The target was a PqqD family protein from Methanothrix.

Target sequence: MDTKETIHKCSNIKRRDTGSHLILFSLDTGMLLEFNFTAKFIWDICDGRTVEDIQALYAQEFEIGMDDAKSDVEDIIQILKTKGYVS

Starting nanobody, numbered sequentially along the chain: QVQLQESGGGLVQAGGSLRLSCAVSGISVRRAVTYWYRQAPGKQRELVAIIYIKGNTEYADSAKGRFTISRDNTKNTVYLQMDNLKPEDTAVYYCNAEHLIGSYWGQGTQVTVSS

A model of the two together, with the target as the first chain:
Amino acid sequence: MDTKETIHKCSNIKRRDTGSHLILFSLDTGMLLEFNFTAKFIWDICDGRTVEDIQALYAQEFEIGMDDAKSDVEDIIQILKTKGYVS
Amino acid sequence: QVQLQESGGGLVQAGGSLRLSCAVSGISVRRAVTYWYRQAPGKQRELVAIIYIKGNTEYADSAKGRFTISRDNTKNTVYLQMDNLKPEDTAVYYCNAEHLIGSYWGQGTQVTVSS
């Protein structure tokens, strides 16, 4: 994954915050994803940022080592791209 | 490939103590939020304790002051120390770990508290 790539949220995504989790519903695909609060953090900060910047913010927020943060962020961004939530 | 396995349950007298273990493989407990739940026969499963990624904790009212959730990142294991046990604590205890969008459960361990 190109870590200098800028992430953009797709349109037509409906958001429901349940407190501890986030539910995203895509009007285009009919798909629903449920995120725990670490994935919720990534979604809430990802729009208009590079993958590299997202990784740094995530590592800082959760006090996680940079290698683990890179892995977690790349995994969730790849899922979001594949399922049509970000571009 | 993520697996959780609880152990440490058993029969104990009221007022006694047990330590439950949740051994985790396939993910690091440092990168997950881990929960202990319990379910008594004929009752709904209820939350007991939470340990968050940064290590801060929360407890159900029924557990406060008696139970302690903790984590050993080297052993990749989450614990529930249960002190001053009561018959109403009798239940199957489950650990649950959540990482990103994944949610993973153990098989449960029986705790029986006799009067």

All structures and binding outcomes here were predicted by computation, and none was measured.

On a quick pass, V33D/I53V was predicted to bind better than the starting design and became the running best. In CDR1, V33 had rested against target F37, whereas D33 hydrogen-bonded to the neighboring N36. In CDR2, the smaller V53 stayed against target T38 and F62 but no longer reached I64. Binder K54 traded its contact with target E63 for a salt bridge to E61, and binder L100 lost a backbone hydrogen bond to N36. The new polar pairings may have outweighed the lost packing, though neither swap could be credited alone.

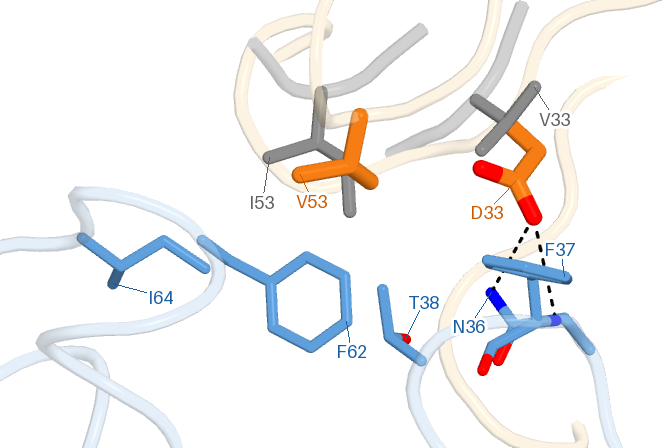
V33D/I53V beside target N36, F37, T38, F62 and I64, with old side chains in gray, new ones in orange and target residues in blue. These views use one predicted model apiece and draw its polar contacts as dashes; only those that persist from model to model count as bonds in the text.

Carrying V53P, the binder was predicted to bind less well than the running best. Valine had nestled against the helical target residues T38 and F62, but the proline variant could not be placed reliably on the target. Proline restricts the backbone, which CDR2 may have tolerated poorly in this particular sequence.

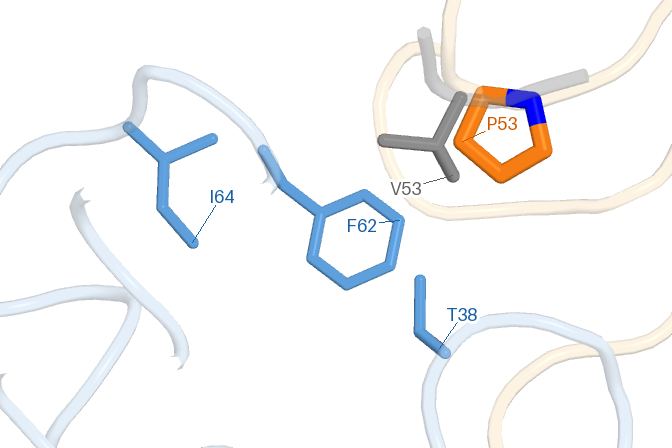
V53P with target T38, F62 and I64.

Set against the running best, R30L/V53L came out far worse in predicted binding. In CDR1, R30 had hydrogen-bonded to the backbone of target F62 and E63, which a leucine side chain cannot do. L53 also added bulk where valine had met target T38 and F62. With no dependable model of the complex, either swap could have been responsible.

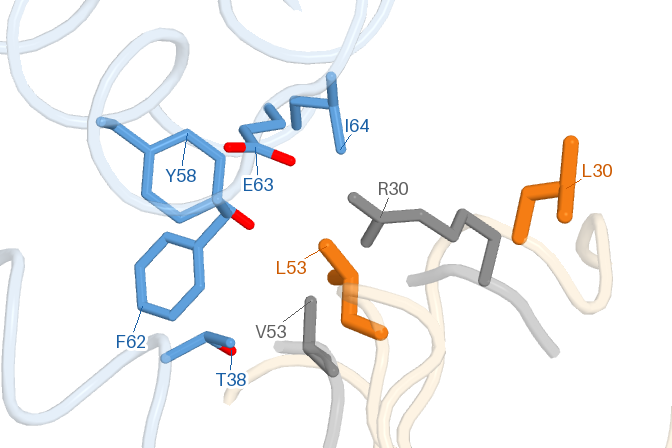
R30L/V53L near target T38, F62, E63 and I64.

Following R31V, the binder was expected to hold the target much less tightly. R31, in CDR1, had lain along target D68 and formed salt bridges with D68 and D72 on the same helix. Valine has neither the reach nor the charge for that, and the variant's position on the target became uncertain. This single swap suggested that the arginine was an anchor.

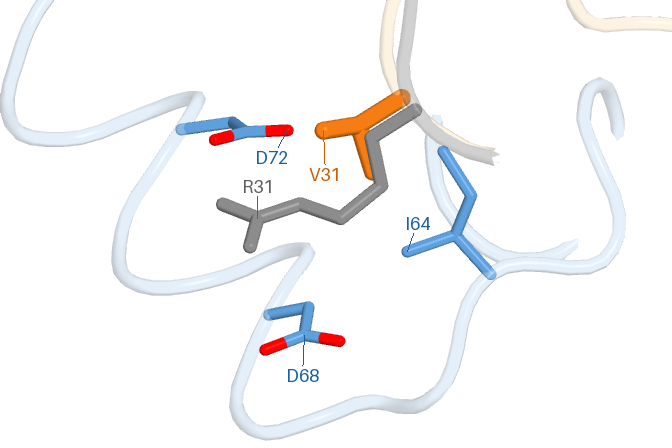
R31V laid onto the earlier design's pose, with target I64, D68 and D72.

With R30S/K54L made, binding was likely to be far poorer, according to the prediction. Serine is much shorter than the arginine that had reached the backbone of target F62 and E63. In CDR2, leucine could not replace the salt bridge from K54 to target E61. No trustworthy binding arrangement emerged, perhaps because two positive charges had been removed opposite an acidic surface.

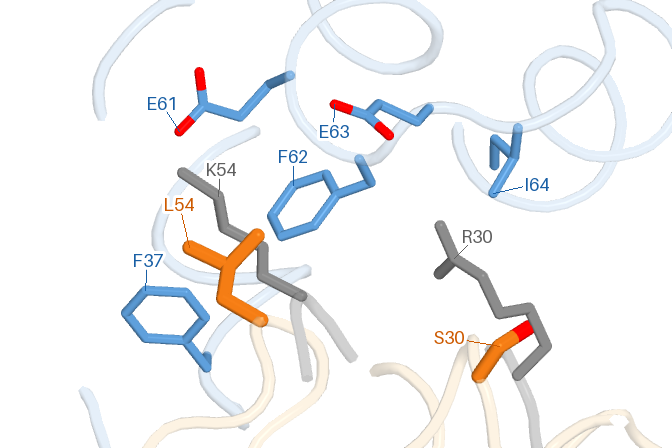
R30S/K54L near target F37, E61, F62 and E63.

A first look at A32L showed a large gain in predicted binding, and this variant became the running best. Neither alanine nor leucine at this CDR1 position touched the target consistently, so the contacts did not explain the gain. The larger side chain may have steadied the loop that presents binder R31 and D33.

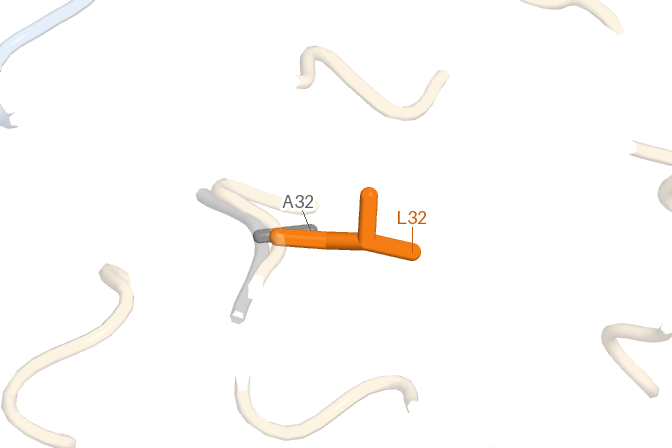
A32L, with no target residue close enough to be drawn.

With D33H on board, the binder was heavily impaired in predicted binding. D33 had sat against target N36 and hydrogen-bonded to it. Histidine still touched N36 and also reached F37, but its hydrogen bond went to T38 instead. Elsewhere, binder V53 lost touch with target T38, while binder R30 and E98 lost backbone-mediated hydrogen bonds to target F62 and N36, respectively. The ring may have been too bulky here, unsettling contacts in all three CDRs.

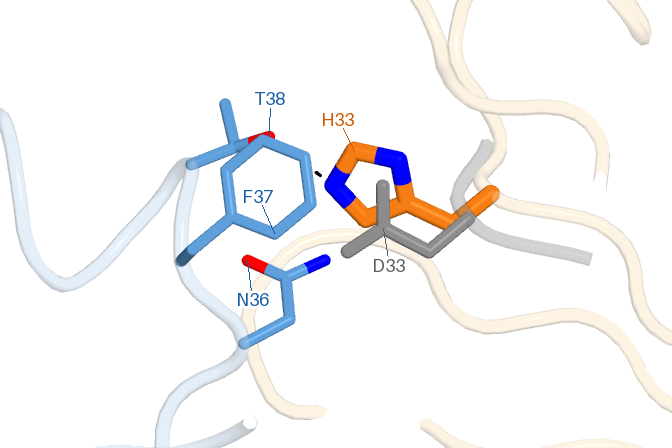
D33H with target N36, F37 and T38.

Tried again, now alongside L32, V53P was computed to be about equivalent to the running best. Proline kept valine's contacts with target T38 and F62 and added F37. Binder R30 gained a salt bridge to target E63, R31 reached target I64, and D33 touched target F37. In exchange, R30 lost its hydrogen bond to the F62 backbone and binder I101 left target I76. These shifts apparently canceled out, and the swap was not kept. Its earlier penalty seemed to depend on the surrounding sequence.

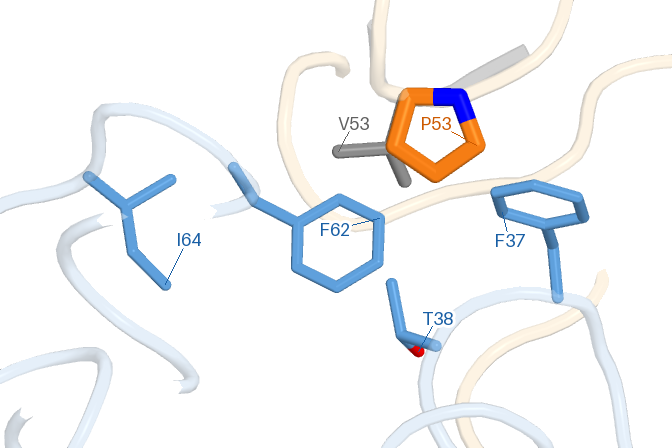
V53P with target F37, T38, F62 and I64.

After Y52K/L100V, the modelled binder bound far less tightly than the running best. In CDR2, Y52 had leaned on target F37, an aromatic pairing that lysine cannot reproduce. In CDR3, L100 had made a backbone-to-backbone hydrogen bond with target N36 while its side chain lay among T38, A39, D72 and I76. The shorter valine might fill that space poorly, but the variant gave no convincing complex, and the two effects could not be separated.

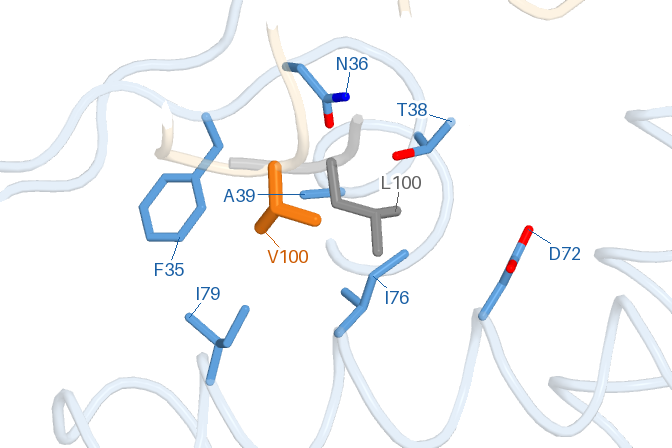
L100V with target N36, T38, A39, D72 and I76.

If R31E/K54D was introduced, predicted binding fell far below that of the running best. Both swaps reversed a charge: R31 had paired with target D68 and D72, and K54 with target E61. The prediction could not settle on a bound arrangement. Repulsion between acidic side chains was a plausible cause, in keeping with the loss already seen when R31 was merely made neutral.

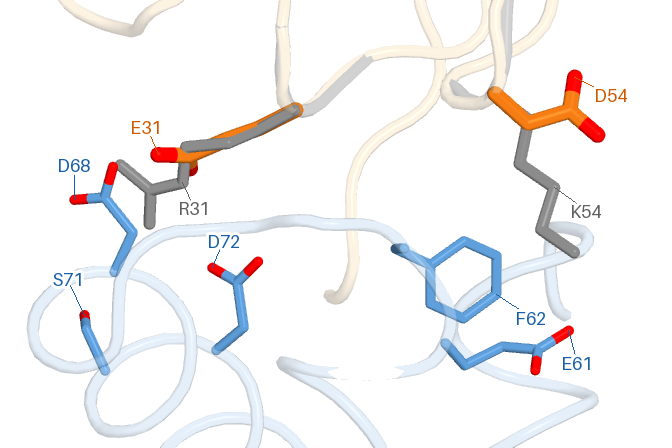
R31E/K54D laid onto the earlier design's pose, with target E61, F62, D68 and D72.

On a quick check, L100I/I101F seemed to hurt predicted binding badly. These CDR3 positions had covered a largely hydrophobic patch, with L100 against target A39 and I76, among others, and I101 against target F35, I76 and I79. Both replacements were hydrophobic too, yet the binder could no longer be positioned with confidence. Shape probably mattered, since isoleucine branches closer to the backbone than leucine and phenylalanine needs more room than isoleucine.

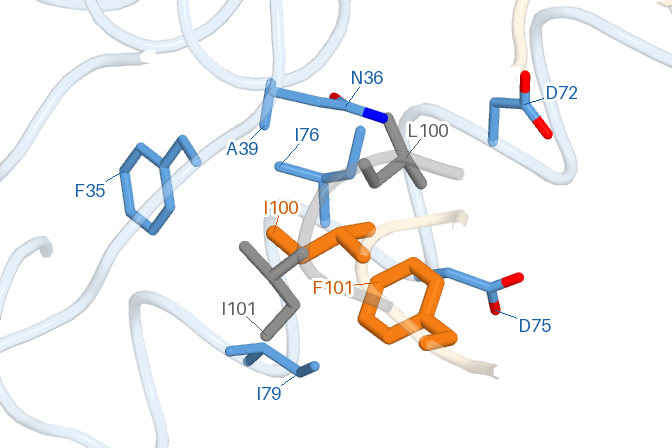
L100I/I101F with target F35, A39, D72, I76 and I79.

Bearing R30V/K54Y, the binder fell far short of the running best in computed binding. V30 made no lasting contact where arginine had bonded to the backbone of target F62 and E63. Y54 lay against target F37 and F62 and hydrogen-bonded to E61, but the salt bridge was gone. The added aromatic contact apparently could not make up for what the two basic residues had supplied.

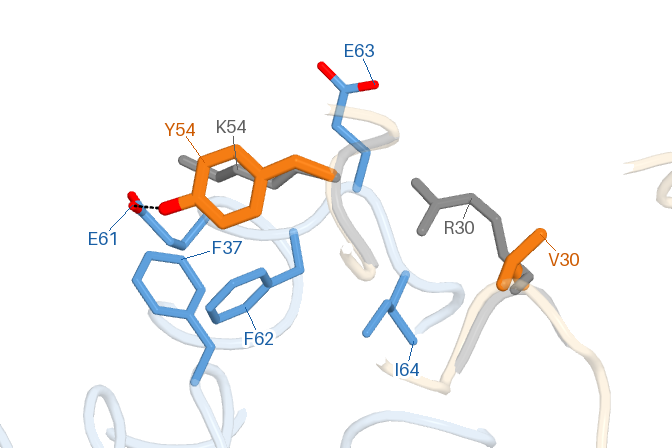
R30V/K54Y near target F37, E61, F62 and E63.

Compared with the running best, R31Y/D33A was far worse in the prediction. Tyrosine lacked the charge that had tied R31 to target D68 and D72, and alanine could not keep D33's hydrogen bond to target N36. The variant had no well-defined placement. Losing R31 had been very costly on its own, so this result said little about alanine at position 33.

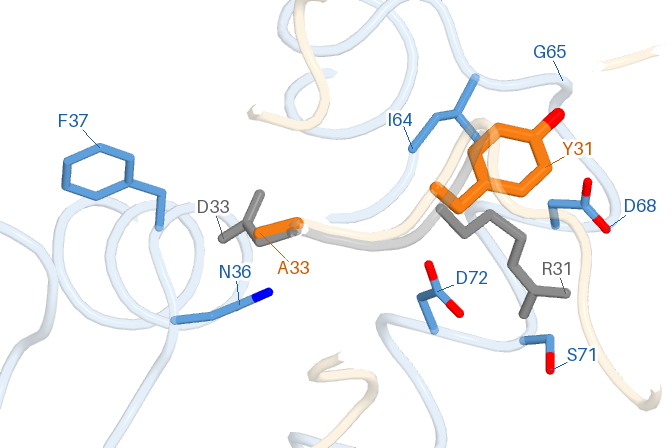
R31Y/D33A laid onto the earlier design's pose, with target N36, F37, D68 and D72.

Following R30L/I101T, the binder was predicted to bind less tightly. L30 had no stable contact in place of arginine's hydrogen bonds to the target backbone. The smaller, more polar T101 kept target F35 and touched L33 on the same strand, but gave up I76 and I79 on the helix. Either loss could have accounted for the decline.

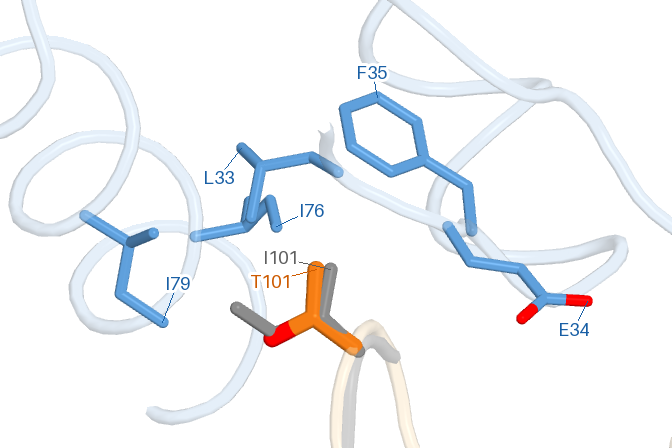
I101T with target L33, F35, I76 and I79.

If V53P/S103H was made, binding was predicted to be better, and this variant became the running best. P53 again added target F37 to the T38 and F62 contacts. Binder R30 exchanged its hydrogen bonds to the target backbone for a salt bridge with E63, both R30 and R31 reached target I64, and binder I101 lost target I76. Because V53P alone had been neutral on the same background, S103H appeared to make the difference, at least in proline's company. The contacts did not show how, as neither serine nor histidine at this CDR3 position steadily engaged the target.

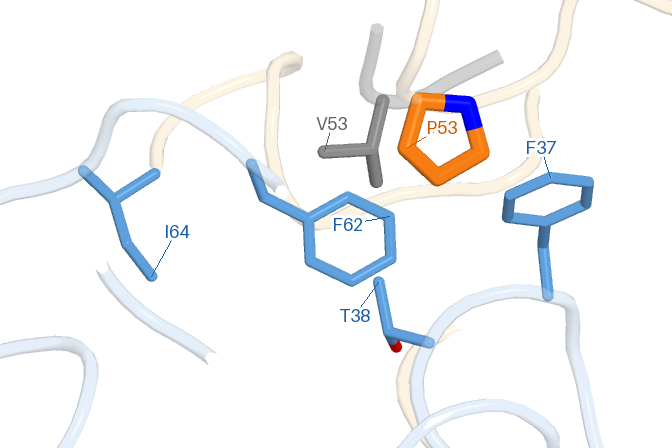
V53P with target F37, T38, F62 and I64.

A quick pass on K54Y by itself indicated weaker predicted binding. Lysine had already been touching target F37 and F62 while forming its salt bridge to E61. Tyrosine kept those aromatic neighbors and lay against E61, but offered it only a neutral hydrogen bond. That pointed to the positive charge as the useful feature of K54.

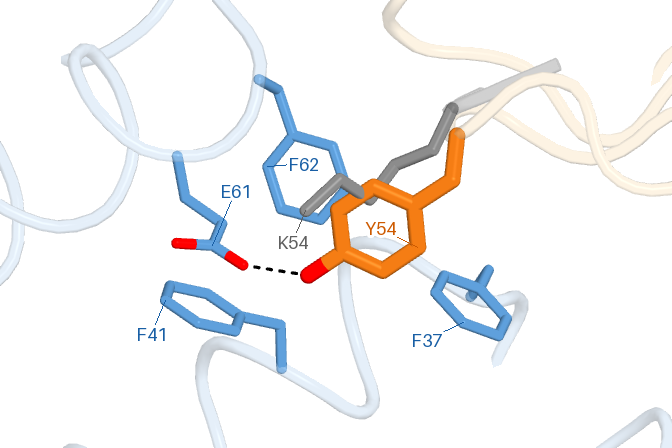
K54Y with target F37, E61 and F62.

Carrying P53L/L100F, the binder was greatly impaired in predicted binding. L53 touched only target F62, losing F37 and T38. F100 kept the backbone-to-backbone bond with target N36 and the contacts with A39, D72 and I76, and added T38, but lost another hydrogen bond to N36. Binder R30 moved from target E63 to D68, both CDR1 arginines left target I64, and binder K54 gained a hydrogen bond to the backbone of target E61. The larger side chains may have pushed the binder out of register, though neither was tested alone.

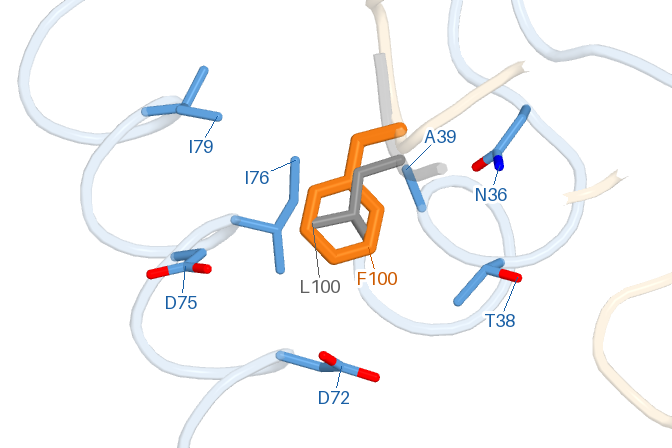
L100F with target N36, T38, A39, D72 and I76.

The best design overall was the V53P/S103H variant. It differed from the start by A32L/V33D/I53P/S103H and had far better predicted binding, with a confidently modelled interface.

Final sequence: QVQLQESGGGLVQAGGSLRLSCAVSGISVRRLDTYWYRQAPGKQRELVAIIYPKGNTEYADSAKGRFTISRDNTKNTVYLQMDNLKPEDTAVYYCNAEHLIGHYWGQGTQVTVSS

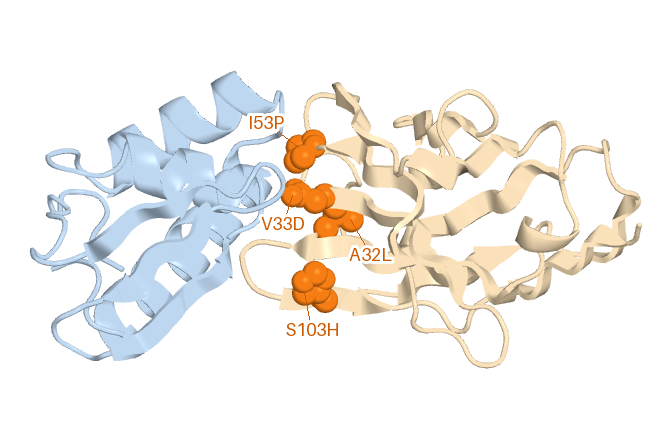
The whole final complex, with the target in pale blue, the binder in pale orange and the side chains that differ from the start as orange spheres.

Taken together, the predictions favored positive charges facing this target's acidic residues: binder R31 at D68 and D72, K54 at E61, and R30 at E63. The evidence was clearest for R31 and K54, since R30 was never swapped alone. Around target N36, they favored a small hydrogen-bonding side chain, D33, together with backbone bonds from binder E98 and L100. Binder Y35 and E98 also hydrogen-bonded to target H21, and binder H99 to target D72, although these positions were never varied.

For the hydrophobic surfaces, the predictions favored binder Y52 against target F37, a compact valine or context-dependent proline at binder position 53 against T38 and F62, and binder L100 and I101 over target F35, A39, I76 and I79. L32, and apparently H103, helped the binder without steady target contact. The changes to avoid, on these predictions, were removing or reversing the positive charges, placing histidine at position 33, and, judging only from paired swaps, using leucine at 53 or reshaping 52, 100 and 101.